# Case study: a nanobody against a STAS domain protein

The target is a STAS domain protein from Planctomycetaceae.

Target sequence: MPVAPQITNLDQATVVALGPDYKNITEEIVGSASNVLMTAAANEQPNLVLDFADIEFFGSSFIEVLFRVWKRLQQRGGRFALANVSTYCHEVLKTTHLDSIWPVCATVDDAARVLKTPV

Starting nanobody, numbered sequentially along the chain: QVQLVESGGGLVQAGDSLRLSCAASGRTFRYASMGWFRQALGKEREFVAVITLGGGDTYYTDSVKGRFTISRDNAKNTVYLQMNSLKPEDTAVYYCARADFSGASLLLNPNFYFYWGQGTQVTVSS

This is the structural model for those sequences.
Amino acid sequence: MPVAPQITNLDQATVVALGPDYKNITEEIVGSASNVLMTAAANEQPNLVLDFADIEFFGSSFIEVLFRVWKRLQQRGGRFALANVSTYCHEVLKTTHLDSIWPVCATVDDAARVLKTPV
Amino acid sequence: QVQLVESGGGLVQAGDSLRLSCAASGRTFRYASMGWFRQALGKEREFVAVITLGGGDTYYTDSVKGRFTISRDNAKNTVYLQMNSLKPEDTAVYYCARADFSGASLLLNPNFYFYWGQGTQVTVSS
């Protein structure tokens, strides 16, 4: 069965899981990932969780996509969180200091709970 | 489920050292940021220190920098607070807390810690 990207609506967040075809987010597919994420960022719910469960590798173009998603959410009063981030991907986020900007959570449920919590 | 149990509090003299321990059970400890907060009599609970999940970055409130060290032993599911050069103003109930995310600015805010220990009293006499 083909596994398309999934956009799921929780009470406090839109959840995006890109799926196994996005295991390595290369220049070939980064545009496709951007389209999915920007569609989700336009959802009625302004909070967004990106589920990294299937993501093992990404380059600087994807970081640019994540910044664009985050800015769109901010314009709508929404927040952005990451979930299920592998050790390798987390080290990339840490090296670029992005884990100080976006909460990096163990699970989607943890991320949704963080986004539900008033600042 | 998740339980946090502090130990190591007590009565000490100014200038002494004390080591607090927090034993964690339940969900996988290595994927948690662990913090210490304190509450002095008549004051609000305040941030002391945090060690983040993943790479284990540490952050401290200004009044304890250079004197306190937070660390973790993932094999023992334990977080520690080494408190050196204790002062009477360090007197408080110290609470261990767990957050299931990384993100330094939010980890200073107690509202983002969903699991708390019972607290252990530290009293520093002059």
């Amino acid at each position: 069965m083909p596994v398309a990207p999934q956009i799921t609506n929780l009470d406090q967040a839109t959840v995006v899981a890109l799926g196994p075809d996005y295991k390595n987010i290369t220049e070939e597919i980064v545009g496709s990932a951007s389209n999915v994420l920007m569609t989700a960022a336009a959802n009625e719910q302004p909070n967004l969780v990106l589920d990294f469960a299937d993501i093992e590798f990404f380059g600087s173009s994807f970081i640019e996509v994540l910044f664009r998603v985050w800015k769109r959410l901010q314009q709508r009063g929404g927040r952005f969180a990451l979930a299920n981030v592998s050790t390798y991907c987390h080290e990339v986020l840490k090296t670029t200091h992005l884990d100080s900007i976006w909460p990096v959570c163990a699970t989607v449920d943890d991320a949704a709970r963080v986004l539900k919590t008033p600042v | 489920q998740v339980q946090l149990v502090e130990s190591g509090g007590g009565l000490v003299q100014a200038g002494d050292s004390l080591r607090l321990s927090c034993a964690a059970s339940g969900r996988t400890f290595r994927y948690a940021s662990m913090g210490w907060f304190r509450q002095a009599l008549g004051k609000e609970r305040e941030f002391v220190a945090v060690i983040t999940l993943g790479g284990g970055d540490t952050y401290y409130t200004d009044s304890v920098k250079g004197r306190f060290t937070i660390s973790r032993d993932n094999a023992k599911n334990t977080v520690y607070l080494q408190m050196n050069s204790l002062k009477p103003e360090d007197t408080a109930v110290y609470y261990c807390a767990r957050a299931d995310f990384s993100g330094a600015s939010l980890l200073l805010n107690p509202n983002f810690y969903f699991y708390w220990g019972q607290g252990t009293q530290v009293t520093v006499s002059s």

The structures and effects described here were all computed by a structure prediction model judging the interface, and no experiment has confirmed them.

## Trial 1: L106K

The first substitution replaced L106, in the binder's CDR3, with lysine. In the starting design, L106 made only slight contact with the target's R79, P103 and V114. The predicted effect was negative, and the starting design remained the working design. K106 could not be placed with confidence. A likely reason is that lysine brought a positive charge close to the target's own positive R79.

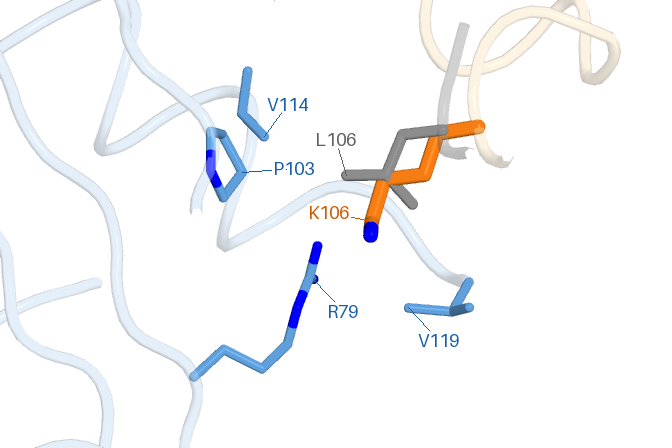
L106K in CDR3, with the old side chain in gray, the new one in orange and the target's R79, P103, V114 and V119 in blue. Throughout, dashed lines are the polar contacts of just the one model drawn; a bond that most other predictions lack is treated as absent in the text.

## Trial 2: R27K, G55T and G103P

Three loops changed together. In CDR1, R27 formed a salt bridge with the target's D110; in CDR2, G55 lightly touched K94; in CDR3, G103 lightly touched D99. The combination was predicted to destabilize the complex, so it was dropped. None of the new residues had a reliable position. Proline restricts the backbone and may have disturbed CDR3, but the trial cannot separate the three substitutions.

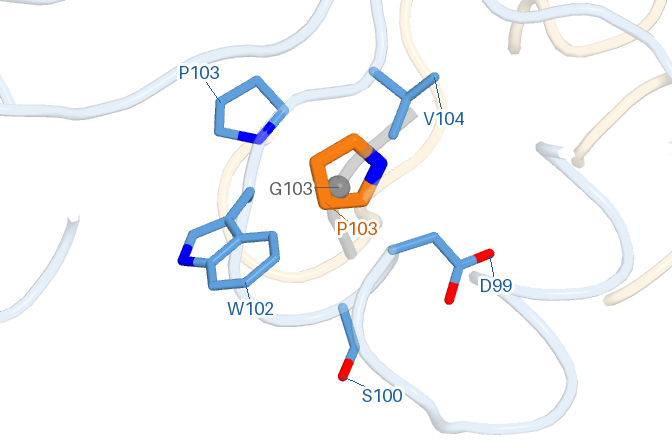
G103P in CDR3, near the target's D99, S100, W102, P103 and V104.

## Trial 3: Y31H

Y31, in CDR1, had no steady contact with the target before histidine replaced it. This substitution was predicted to stabilize the complex, and it was carried forward. H31 now packed against the target's A106, while the binder's Y115 gained a hydrogen bond to R113. These added contacts fit the gain, though they do not prove its cause.

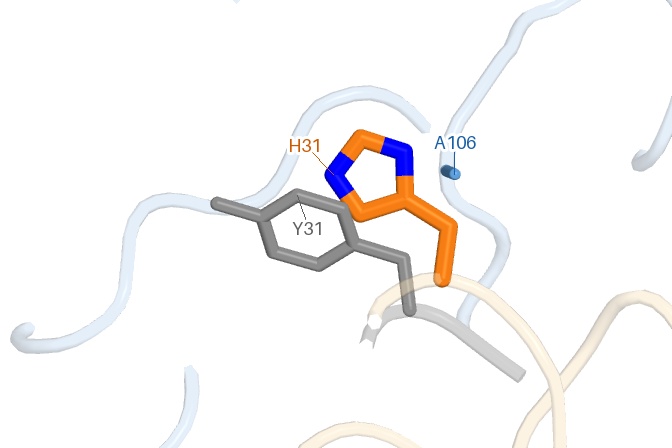
Y31H in CDR1, beside the target's A106.

## Trial 4: G56S, D100S and L106I

In CDR2, G56 grazed the target's K94. In CDR3, D100 packed on D110 despite their like charges, and L106 lightly touched R79, P103 and V119. Changing all three had a strongly negative predicted effect, and the working design was kept. No new side chain was confidently placed. Losing the like charge near D110 might have been expected to help, so the earlier contacts do not explain the result.

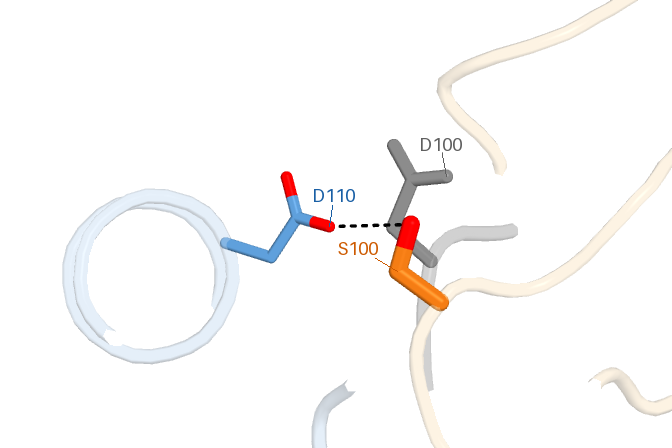
D100S in CDR3, near the target's D110.

## Trial 5: D57E, F101W and F112R

D57, in CDR2, formed a salt bridge with the target's K94. In CDR3, F101 packed on P103, C105 and V114, and F112 on V114, T117, P118 and V119. Together the substitutions were predicted to destabilize the complex severely, and they were set aside. The model gave no dependable position for E57, W101 or R112. One plausible cause is the charge that F112R brought to a largely nonpolar patch, though the other two changes may have contributed.

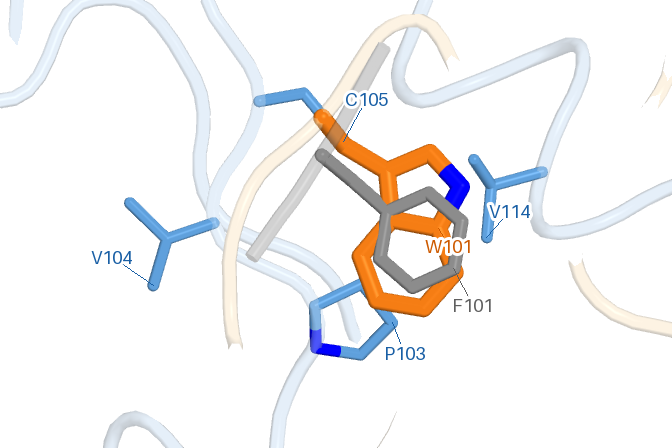
F101W in CDR3, near the target's P103, V104, C105 and V114.

## Trial 6: L53W, F101I and F112Y

In CDR2, L53 made slight contact with the target's H90 and V104. F101 and F112 still had the CDR3 contacts described in trial 5. The predicted effect of the combination was positive, and all three substitutions entered the working design. W53 packed on H90, V104, C105 and A106; I101 kept P103 and V114; Y112 kept only V119. Elsewhere, D100 gained a salt bridge with R113, S102 a hydrogen bond to H90 and S105 one to S100, while Y115 lost its bond to R113. Tryptophan's large aromatic surface probably helped, but its share is not isolated.

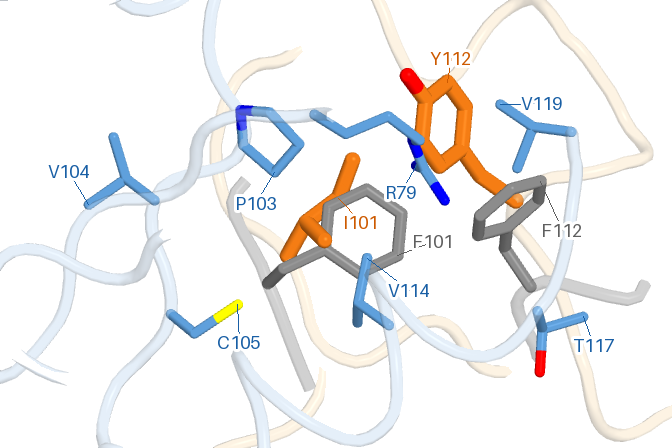
F101I and F112Y in CDR3, near the target's R79, P103, V104, C105, V114, T117 and V119.

## Trial 7: W53L and Y112L

This trial returned W53, with its four packing contacts, to leucine, and also replaced Y112, which packed on the target's V119. The pair was predicted to destabilize the complex by a large margin, leaving the working design unchanged. L53 retained only a faint touch on V104. L112 still packed on V119, but neighboring N111 no longer did. The smaller leucine at position 53 is a likely contributor, although Y112L could also have mattered.

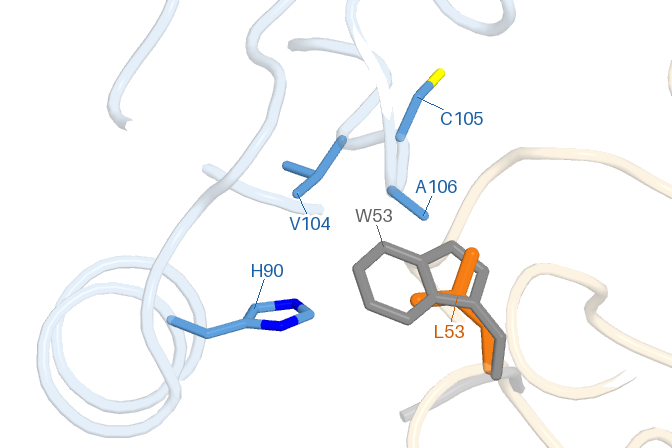
W53L in CDR2, near the target's H90, V104, C105 and A106.

## Trial 8: L106I

L106 now packed on the target's S100. Isoleucine, tried here alone, is equally nonpolar and similar in size. Even so, the predicted effect was strongly negative, and leucine stayed. I106 packed on P103 instead. S102 gained packing on H90 and Y112 a hydrogen bond to R79, but D100 lost both its salt bridge with R113 and its packing on D110. Losing that charge pairing may explain the result, which suggests that side-chain shape matters here as well as polarity.

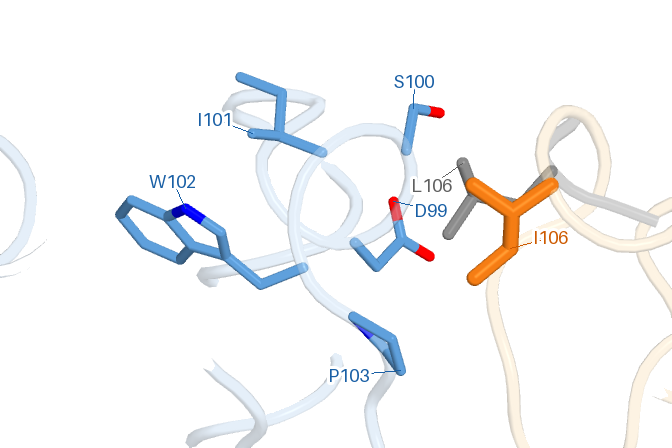
L106I in CDR3, near the target's D99, S100, I101, W102 and P103.

## Trial 9: S105G

S105, in CDR3, made a hydrogen bond to the target's S100. Glycine removed the side chain. The substitution was predicted to stabilize the complex and joined the working design. G105 touched S100 only lightly, so the contacts do not explain the gain. Glycine's greater backbone freedom may have let the loop settle better.

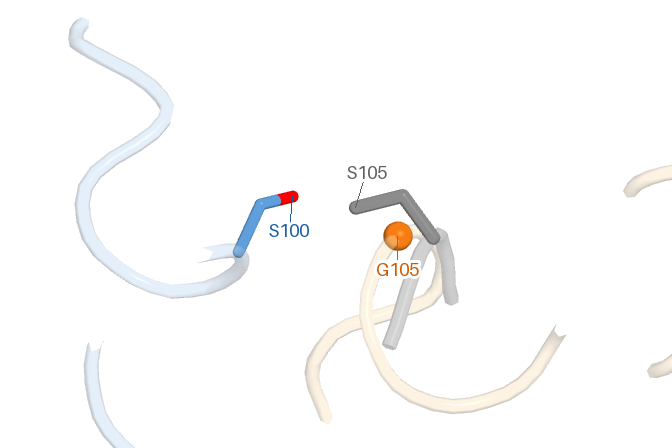
S105G in CDR3, beside the target's S100.

## Trial 10: S102G, L106R and F114R

All three positions lie in CDR3. S102 made a hydrogen bond to the target's H90 and a backbone-to-backbone one with V104; L106 packed on S100 and P103; F114 packed on R113, V114 and T117. A large negative effect was predicted for the combination, which was not kept. None of the replacements settled into a trustworthy position. F114R probably placed a positive charge near the target's positive R113, but the blame cannot be divided.

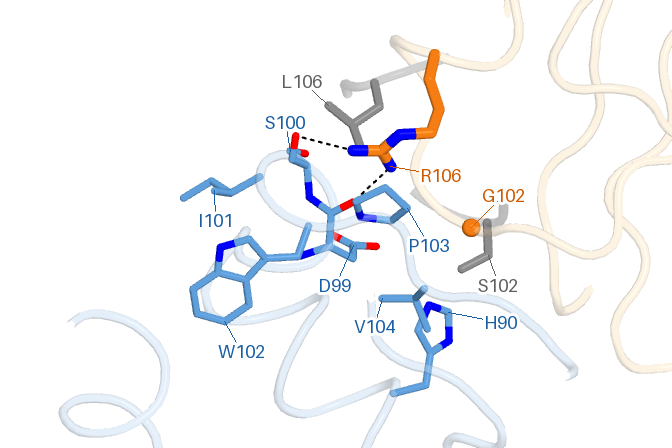
S102G and L106R in CDR3, near the target's H90, D99, S100, I101, W102, P103 and V104.

## Trial 11: L106F

Here L106, packed on the target's S100 and P103, gave way to phenylalanine alone. The predicted effect was negative, so leucine was retained. F106 actually touched more of the target, packing on S100, I101, W102 and P103. S102 added packing on H90 and V104, and Y112 a hydrogen bond to R79. However, D100 lost its salt bridge with R113 and N111 its packing on V119. The bulkier ring may have shifted the loop at the expense of those contacts.

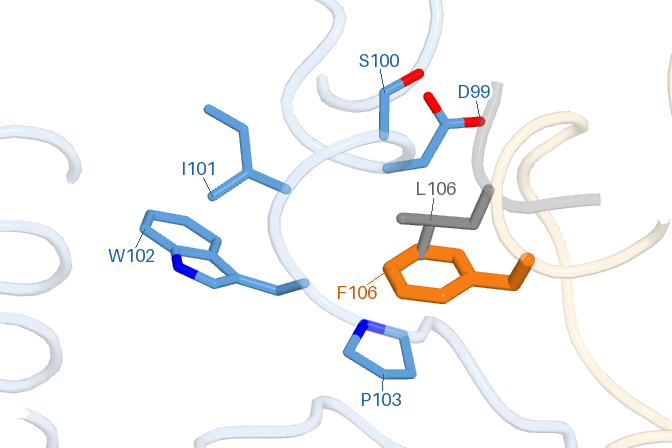
L106F in CDR3, near the target's D99, S100, I101, W102 and P103.

## Trial 12: H31Y, I101F and F114L

Two substitutions restored starting residues: H31, packed on the target's A106, became tyrosine, and I101, packed on P103 and V114, became phenylalanine. The third replaced F114, which packed on R113, V114 and T117. The set was predicted to destabilize the complex and was rejected. Y31 and F101 kept their predecessors' contacts, but L114 kept only R113. W53 gained a hydrogen bond to the backbone of V104, whereas R27 lost its salt bridge with D110 and S102 its bond to H90. Leucine's smaller side chain may account for the reduced packing at 114.

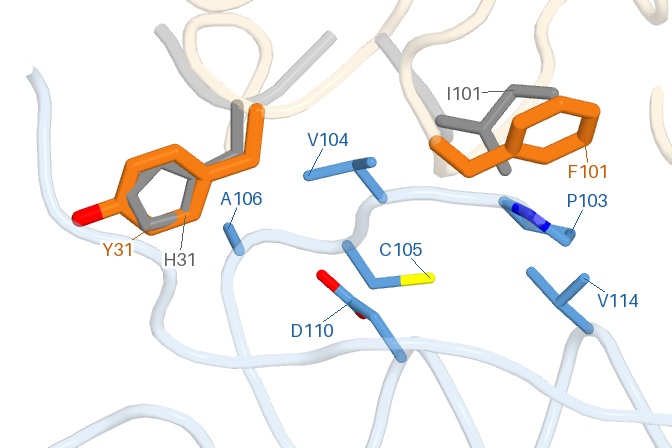
H31Y in CDR1 and I101F in CDR3, near the target's P103, V104, C105, A106, D110 and V114.

## Trial 13: H31Y and Y112F

H31 still packed on the target's A106, and Y112 on V114 and V119. Replacing both gave a strongly negative predicted effect, and neither change was adopted. Y31 kept A106, F112 added T117 to its packing, and I101 gained C105; only N111's packing on V119 disappeared. Contacts this similar do not explain so large a loss.

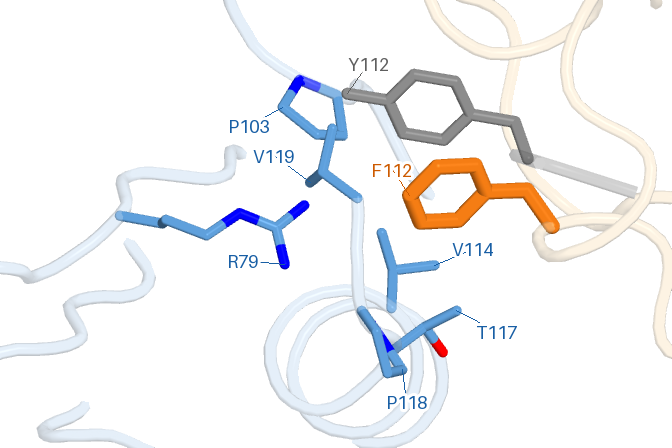
Y112F in CDR3, near the target's R79, P103, V114, T117, P118 and V119.

## Trial 14: F114Y

F114 packed on the target's R113, V114 and T117 before tyrosine replaced it. The predicted effect was essentially neutral, and the working design kept phenylalanine. Y114 packed on T117 alone. Both side chains are aromatic and similar in size, which may be why the exchange cost so little.

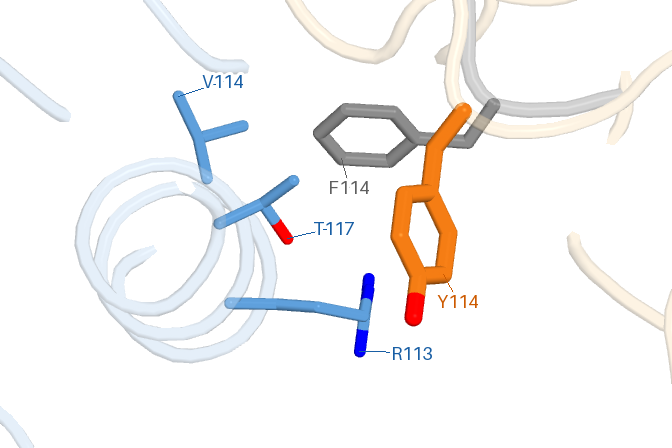
F114Y in CDR3, near the target's R113, V114 and T117.

## Trial 15: D100W

D100 formed a salt bridge with the target's R113 and packed on D110, although those two acids carry like charges. Tryptophan in its place was predicted to destabilize the complex strongly, so the aspartate stayed. W100 packed on D110, R113 and V114. That broader packing apparently did not compensate for the lost charge pairing with R113.

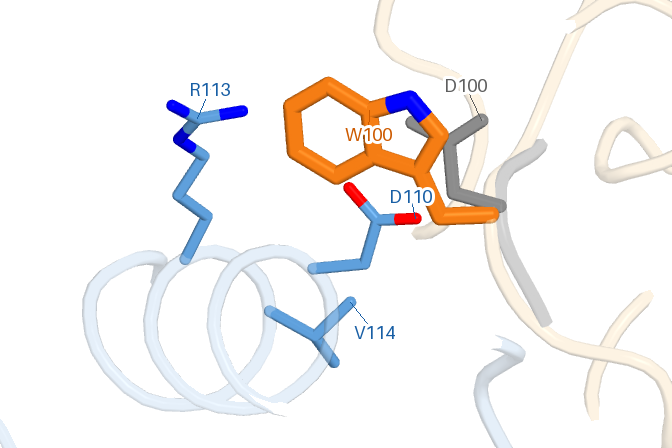
D100W in CDR3, near the target's D110, R113 and V114.

## Trial 16: Y112V and F114Y

Y112 packed on the target's V114 and V119, and F114 on R113, V114 and T117. The predicted effect of changing both was negative, and the working design stood. V112 had no steady contact, while Y114 packed on T117. W53 bonded to the backbone of V104, and the backbone of G105 to S100, but R27 lost its salt bridge with D110 and N111 its packing on V119. Since F114Y alone was neutral, the smaller valine is the likelier source of the loss.

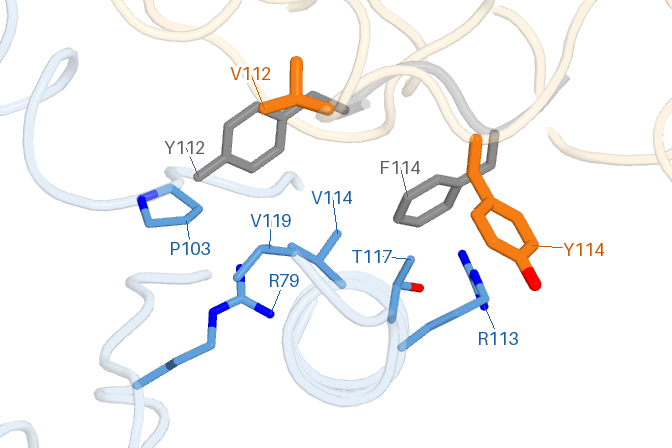
Y112V and F114Y in CDR3, near the target's R79, P103, R113, V114, T117 and V119.

## Trial 17: I101L

I101 packed on the target's P103 and V114. Exchanging it for leucine made next to no predicted difference, and isoleucine was kept. L101 packed on P103 only, and S102 lost its hydrogen bond to H90. The two side chains are alike in size and polarity, which fits the neutral result.

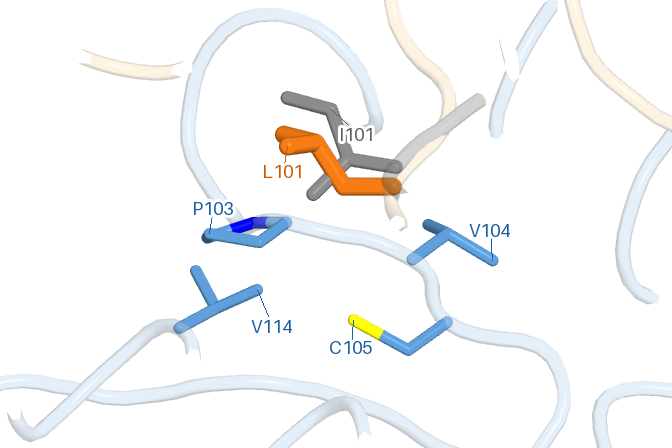
I101L in CDR3, near the target's P103, V104, C105 and V114.

## Trial 18: R30S and G55H

Neither R30, in CDR1, nor G55, in CDR2, had a steady contact with the target. Together, their substitutions were predicted to stabilize the complex, and both were accepted. S30 still made no steady contact, but H55 packed on H90 and K94 and formed a hydrogen bond to E91. W53 also bonded to the backbone of V104, and the backbone of G105 to S100. Histidine's new contacts offer the likelier explanation, though R30S was not tested separately.

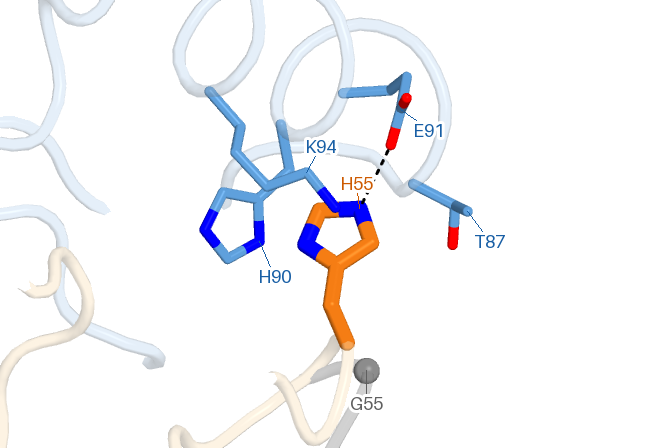
G55H in CDR2, near the target's T87, H90, E91 and K94.

## The final design

The last working design was the best overall, with a far stronger predicted interface than the starting design. It carried R30S, Y31H, L53W, G55H, F101I, S105G and F112Y.

Final sequence: QVQLVESGGGLVQAGDSLRLSCAASGRTFSHASMGWFRQALGKEREFVAVITWGHGDTYYTDSVKGRFTISRDNAKNTVYLQMNSLKPEDTAVYYCARADISGAGLLLNPNYYFYWGQGTQVTVSS

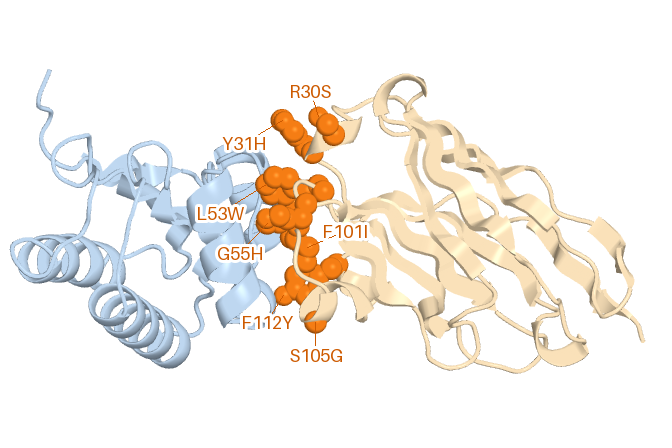
The whole final complex, with the target in pale blue, the binder in pale orange and the side chains that differ from the start as orange spheres.

## What this target wants from a binder

The predictions favor charge pairing at the edges of the interface. An acid at 100 suits the target's R113, even with D110 nearby, and replacing it with tryptophan alone was costly. R27 pairs with D110 and D57 with K94, but their replacements were tried only in combinations.

In CDR2, the predictions favor a broad aromatic side chain at 53, against H90, V104, C105 and A106, and histidine at 55, near H90, E91 and K94. Both arrived with other changes, so their individual value is uncertain. In CDR1, histidine at 31 helped by itself.

CDR3 needs closer fitting. Position 106 favors leucine: lysine, isoleucine and phenylalanine each did worse alone, so neither nonpolar character nor added contact is enough. Position 101 accepts isoleucine or leucine, and 114 accepts phenylalanine or tyrosine. Tyrosine looks best at 112, although every alternative to it was tested alongside another change. Glycine is favored over serine at 105, while serine at 102 supplies hydrogen bonds to H90 and V104.

The clearest things to avoid are a positive charge at 106 and the loss of the acid at 100. Arginine at 112 or 114 also looks unwise, though it appeared only in combinations that fared badly.